Q: What is the target, and where does the binder sit?

A: It is a bacterial Pleckstrin homology domain-containing protein from Pythium, possibly just one domain of it. The binder, a nanobody, sits on a site made of helices, loops and a little strand. Every structure and binding outcome here is predicted from models of the complex, not measured.

Q: The target sequence is: MKIGVVSDLTGGADICAPVTDLASLQALAFLAPSEGALLALSSAKEEYTFTNEALVTVTGASAMSTKRTVQRYEYQTHHLHALRFETCGVTDRDCELKFAMGRQEFSIDIAKAEQTTAQFYYRVLSELSRAQEEHLRQWDFAKLALDASVRATTVQDTSGGGKLLVEQTNALQEWYHTTFSTTNPRCYKSVLETALQRASST

The starting nanobody, numbered sequentially rather than by an antibody scheme, is: DVQLVESGGGLVQPGGSLRLSCAASESIVSANMMAWYRQGPGEQRELVAVIFVLGSTSYADSVKGRFTISRDNAKNMVYLLMSNLRPEDTAVYYCNRYFDNPWGQGTQVTVSS

Computed backbone of the complex, before any changes:
């Protein structure tokens, strides 16, 4: 008998627990060469892996299904927000970790016995969310500063003609590229590792 | 719960070296972090060194440049190489994963001049 079949029949196939052996994750087969898993939750049916670059999910229709859907939500383009932890009540079998990545909403049911570990995961994800928020704010402020600078320089005569315009355009393109790269990182390894260390100290 | 067994402690002169070992009862070296801690007489347990699953390391300021944490996945071991030891490094040393795991017995390190 496969454990997943029993879980599906009793409604427990989508109740997650922390993954302690990250080498066992299905998501690893789908990661970029420079990418690695930092924390994960899994059930018989669902796997949620937070890498240094993305949330990667692996889901099946049932615990016995051989067909898996893999989805990727990169931190660069999907802000983790609306983070919420719902503790277990006396009659509940599980607690819940809820959040969104961009427009996609998630609700992860976590075994009651793992509530302390789930709170630890909440603290780590909160730090990730805060870091993304700060980067979004920095990008917004940078764009506002550029807009003000452009307005300050556009009043004058274009002596030098098309040559000056091309030089200004090239400088602006370089600024956009550099500033976007700085304020929209792909990798959050340092943020996540620092968060893991901080959360484990309390 | 994973059982952790620390070893390699002992009495050493200042400036000496020791290598501490941490054996785990399960395959845990691939956990998101493993760490060494120490507790001196009458003191609280303090974090000494961390190794993360992706290979990064972090050290307490008091041991930077003198201590090196490492792991051996094939042997399921975590190590702490301590160099240039000082009397203030005297403590019981423990390894553990990030949280919510019972502590081992620890291994005593005594640096005496």
């Amino acid at each position: 008998m496969k454990i997943g079949v029993v879980s599906d029949l009793t409604g427990g196939a989508d109740i997650c627990a922390p993954v302690t052996d990250l080498a066992s994750l299905q998501a690893l087969a789908f990661l970029a060469p420079s990418e690695g898993a930092l924390l994960a939750l899994s059930s018989a049916k669902e796997e949620y892996t937070f890498t240094n670059e993305a949330l990667v999910t692996v889901t099946g229709a049932s615990a016995m299904s051989t067909k898996r859907t893999v989805q990727r939500y990169e931190y660069q383009t999907h802000h983790l927000h609306a983070l919420r932890f719902e503790t277990c009540g006396v009659t509940d079998r599980d607690c819940e970790l809820k959040f969104a990545m961009g427009r996609q909403e998630f609700s992860i049911d976590i075994a009651k016995a793992e509530q302390t570990t789930a709170q630890f995961y909440y603290r780590v994800l909160s730090e990730l969310s805060r870091a993304q928020e700060e980067h979004l704010r920095q990008w917004d402020f940078a764009k506002l500063a550029l807009d003000a600078s452009v307005r300050a320089t556009t009043v004058q005569d274009t002596s030098g003609g098309g040559k000056l315009l091309v030089e200004q355009t090239n400088a602006l393109q370089e600024w956009y590229h550099t500033t976007f790269s700085t304020t929209n990182p792909r990798c959050y390894k340092s943020v996540l590792e620092t968060a893991l260390q901080r959360a484990s100290s309390t | 719960d994973v059982q952790l067994v620390e070893s390699g402690g002992g009495l050493v002169q200042p400036g000496g070296s020791l290598r501490l070992s941490c054996a785990a009862s399960e395959s845990i070296v691939s956990a998101n972090m493993m760490a060494w801690y120490r507790q001196g007489p009458g003191e609280q347990r303090e974090l000494v060194a961390v190794i993360f699953v992706l290979g990064s390391t972090s050290y307490a300021d008091s041991v930077k440049g003198r201590f090196t944490i490492s792991r051996d996945n094939a042997k399921n071991m975590v190590y702490l190489l301590m160099s240039n030891l000082r009397p203030e490094d005297t403590a019981v040393y423990y390894c553990n994963r990030y949280f919510d795991n019972p502590w081992g017995q620890g291994t005593q390190v005594t640096v005496s001049s």

What does the binder mutation M33V do?

A: M33, in CDR1, rests against the target's helical L196, Q197 and S200. The variant is a far poorer predicted binder. It has no reliable pose; perhaps short, branched valine gives up methionine's reach and offers nothing in exchange. The starting design remains the current lead.

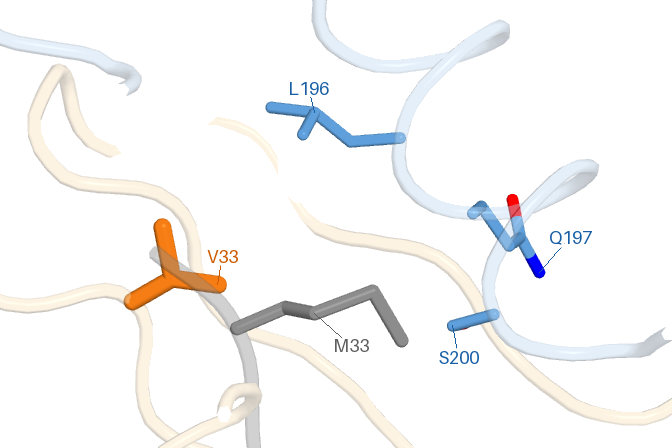
M33V beside target L196, Q197 and S200, with the old side chain gray, the new one orange and target residues blue. Throughout, dashed lines are the polar contacts of just the one model drawn; a bond that most other predictions lack is treated as absent in the text.

Q: What about L54M, in CDR2?

A: L54 touches target G36, L38 and K189. This mutation ranks better and becomes the current lead. Methionine keeps those partners and adds target N52, probably because it is longer and more flexible. Binder S30 and R97 also gain contacts with target A23 and T20, respectively.

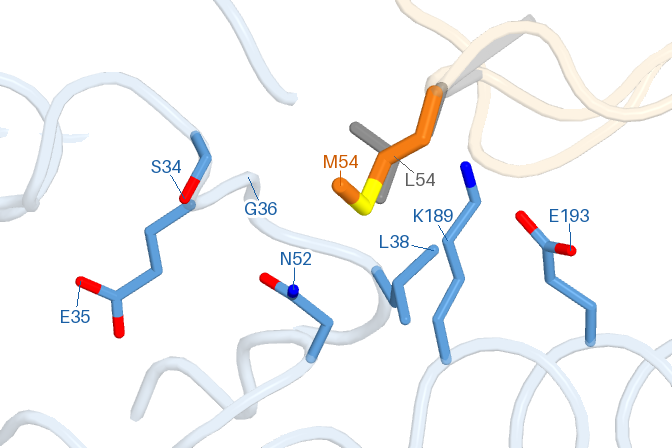
L54M among target G36, L38, N52 and K189.

Q: And V53S, next door?

A: V53 lies against target L22. Serine is predicted to boost binding and is carried forward. It trades that contact for a hydrogen bond to the backbone of target A37, suggesting that a small polar group suits this loop. Binder S58 loses a hydrogen bond to target Q197.

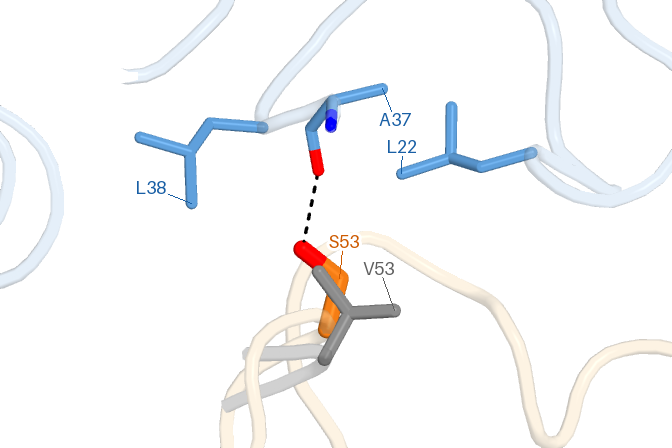
V53S near target L22, A37 and L38.

Q: How does F52M fare?

A: F52, in CDR2, lies along target E193, L196 and Q197. Methionine scores far below the current lead and is dropped. No dependable pose emerges, so it is only an inference that a flexible chain cannot replace the flat ring against this helix.

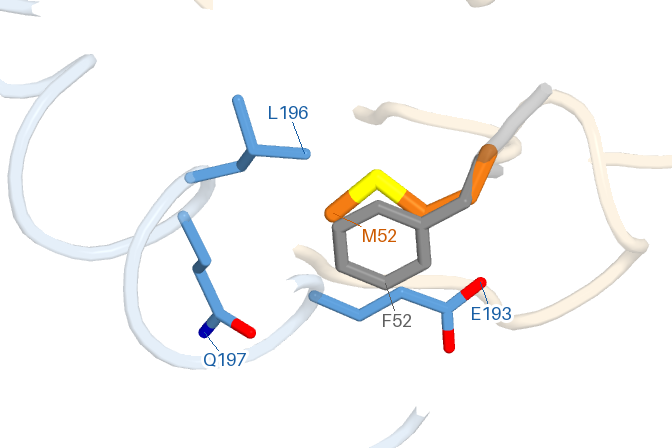
F52M beside target E193, L196 and Q197.

Q: What if the next step restores leucine, with M54L?

A: M54 contacts target G36, L38, N52 and K189. The reversal ranks worse, so methionine stays. Leucine now touches the same residues, so the contacts alone do not explain the difference; methionine may simply fit more comfortably.

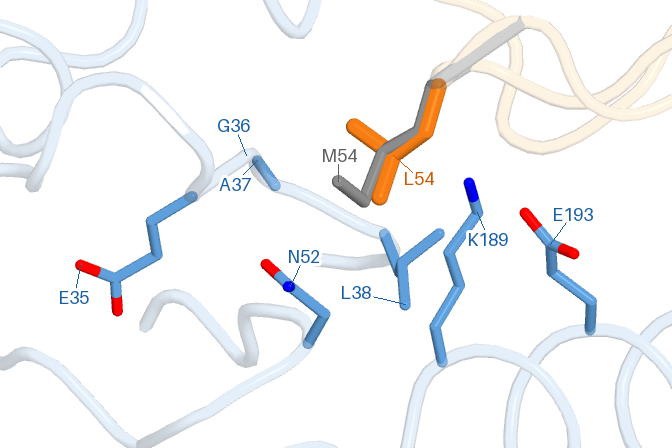
M54L among target G36, L38, N52 and K189.

Q: What happens with S30M, in CDR1?

A: S30 hydrogen-bonds to target D21, touches A23 and shares a backbone-to-backbone hydrogen bond with L22. Predicted binding is about unchanged, and the current lead stands. Methionine loses the D21 bond, keeps the other contacts and leans on L22. New hydrogen bonds from binder S27 and S58 to target D21 and Q197 may compensate.

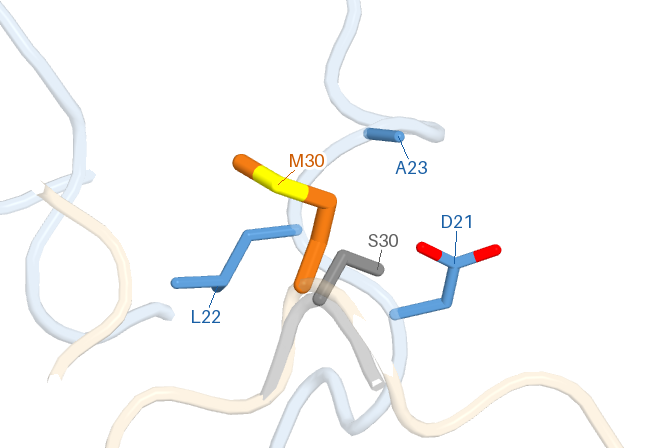
S30M near target D21, L22 and A23.

Q: And F52R?

A: This replaces the ring lying on target E193, L196 and Q197. It is predicted to destabilize the complex greatly and is not kept. The variant cannot be placed with confidence. Although arginine could in principle pair with E193, a charged group probably substitutes poorly for a nonpolar face.

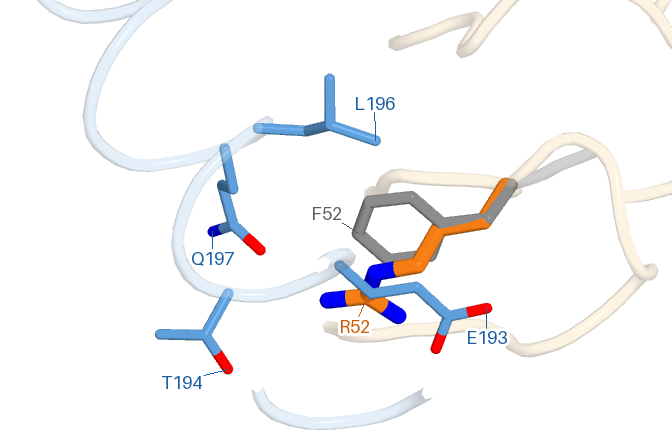
F52R laid onto the earlier design's pose, near target E193, L196 and Q197.

Q: In CDR3, what does R97Y do?

A: R97 touches target T20, in a loop. Tyrosine ranks about level with the current lead, so arginine stays. The T20 contact survives, suggesting that it needs no charge. Binder A31 gains a backbone hydrogen bond with T20 and binder S58 bonds to target Q197, without evident benefit.

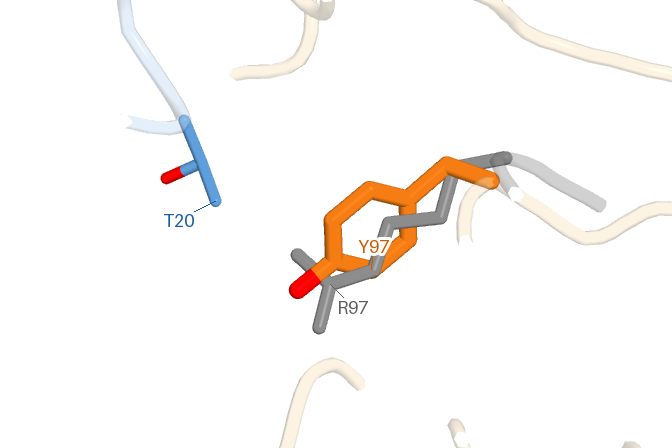
R97Y beside target T20.

Q: How about A31M?

A: A31, in CDR1, only grazes target T20 and L22. The variant is a poorer predicted binder and is set aside. Methionine hardly reaches them either, so its bulk adds no useful packing, though the contacts do not explain the decline.

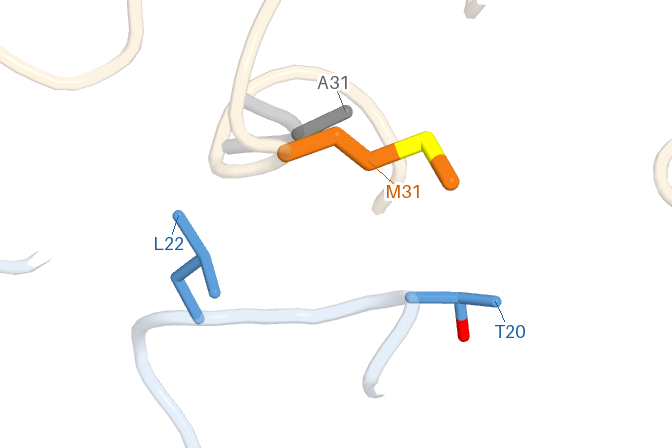
A31M near target T20 and L22.

Q: What does S30G do?

A: It removes the serine side chain, which bonds to target D21 and sits by A23. The result scores about the same, leaving the current lead in place. Glycine keeps only the backbone bond to target L22, and binder N32 loses contact with target L196. The side chain at position 30 appears to matter little.

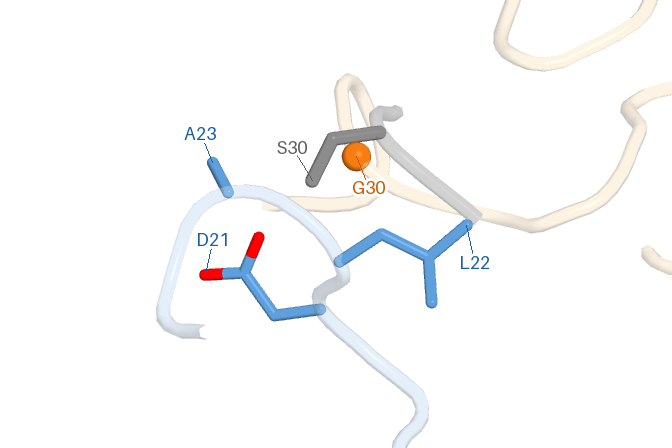
S30G beside target D21, L22 and A23.

Q: And M54Q?

A: M54 nestles among target G36, L38, N52 and K189. Glutamine is predicted to diminish binding sharply and is discarded. There is no trustworthy pose. Since the two side chains are similar in length, the likely problem is a polar amide where nonpolar packing is preferred.

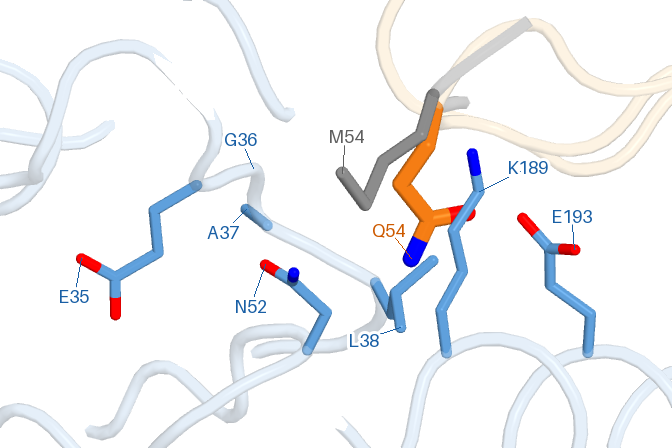
M54Q laid onto the earlier design's pose, among target G36, L38, N52 and K189.

Q: What comes of M33N?

A: M33 still lies on target L196, Q197 and S200. Asparagine scores above the current lead and is adopted. The pose shifts, and N33 hydrogen-bonds to the backbone of L38, in a target strand. Binder A31 now touches target A23, binder N32 leaves target L196 and bonds to D21, and binder S30 loses its bonds to target D21 and L22. Unlike valine, asparagine offers a polar anchor, which may favor this new seating.

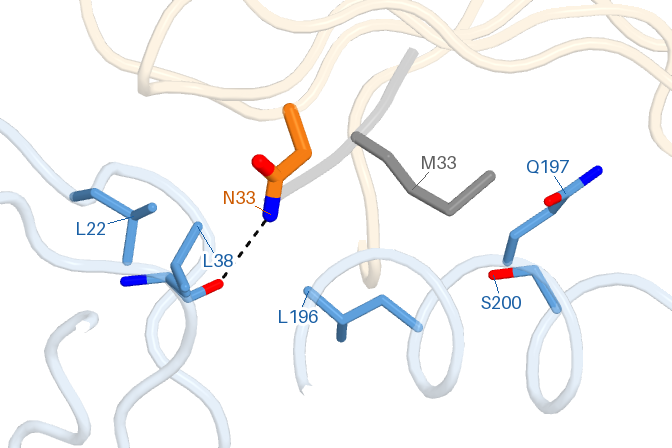
M33N with target L22, L38, L196, Q197 and S200.

Q: What about I28P, also in CDR1?

A: I28 merely brushes target D21. Proline is predicted to stabilize the complex and joins the current lead. It settles against target A23, while binder D100 gains contact with target T20. Its ring may also steady the loop in a suitable shape.

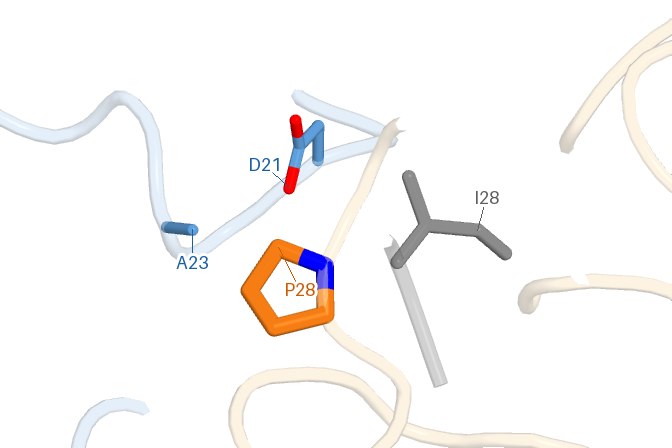
I28P near target D21 and A23.

Q: How does F52H do in this setting?

A: F52 now rests on target E193 and L196. Histidine ranks far worse and is rejected. It touches the same pair, while binder L47 gains target S200 and binder S58 loses its bond to target Q197. Those changes hardly explain so large a drop; the smaller, more polar ring probably packs less well.

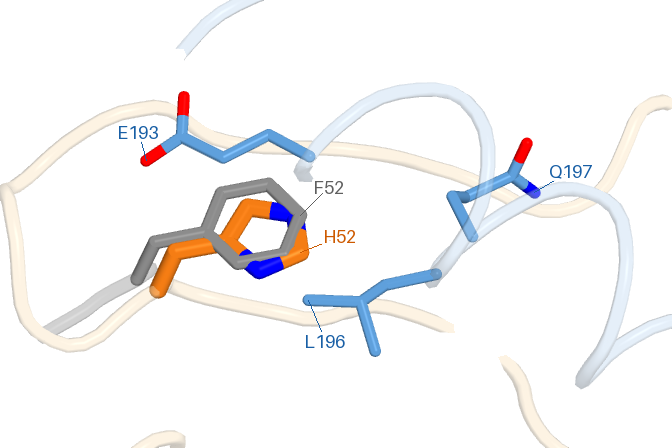
F52H beside target E193, L196 and Q197.

Q: And F52L?

A: This step again replaces the ring on target E193 and L196. Leucine scores below the current lead, so phenylalanine stays. It touches both residues plus Q197, and binder S56, T57 and D100 gain contacts, but binder L47, S58 and Y59 all let go of target Q197. Nonpolar bulk seems to replace the ring only in part.

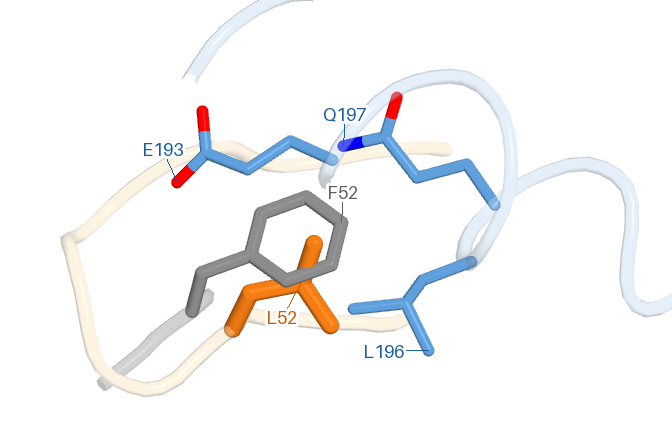
F52L beside target E193, L196 and Q197.

Q: Which design is best overall?

A: The one carrying I28P, M33N, V53S and L54M. It is a far better predicted binder than the start, with a confidently modelled interface. Its sequence is: DVQLVESGGGLVQPGGSLRLSCAASESPVSANNMAWYRQGPGEQRELVAVIFSMGSTSYADSVKGRFTISRDNAKNMVYLLMSNLRPEDTAVYYCNRYFDNPWGQGTQVTVSS

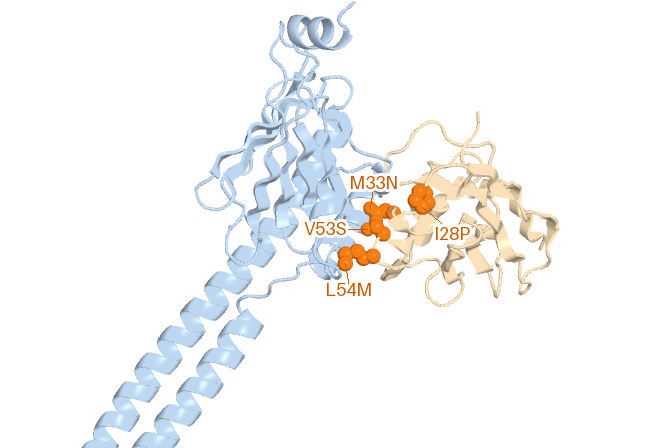
The whole final complex, with the target pale blue, the binder pale orange and side chains that differ from the start as orange spheres.

Q: So what does this target want from a binder?

A: The predictions favor two nonpolar anchors in CDR2: phenylalanine at 52 against target E193 and L196, and methionine at 54 among target G36, L38, N52 and K189. They also favor small polar residues that bond to the target's backbone, serine at 53 for A37 and asparagine at 33 for L38, plus proline at 28 against target A23.

Around these, binder L47, S58 and Y59 hold target Q197, binder S27, N32 and R97 engage target D21, and binder Y98 and F99 cover target L196, S200 and F120. Positions 30 and 97 look tolerant, at least before the pose shifts. The predictions argue against valine at 33, methionine at 31, leucine or especially glutamine at 54, and every replacement tried at 52, even those that keep its contacts.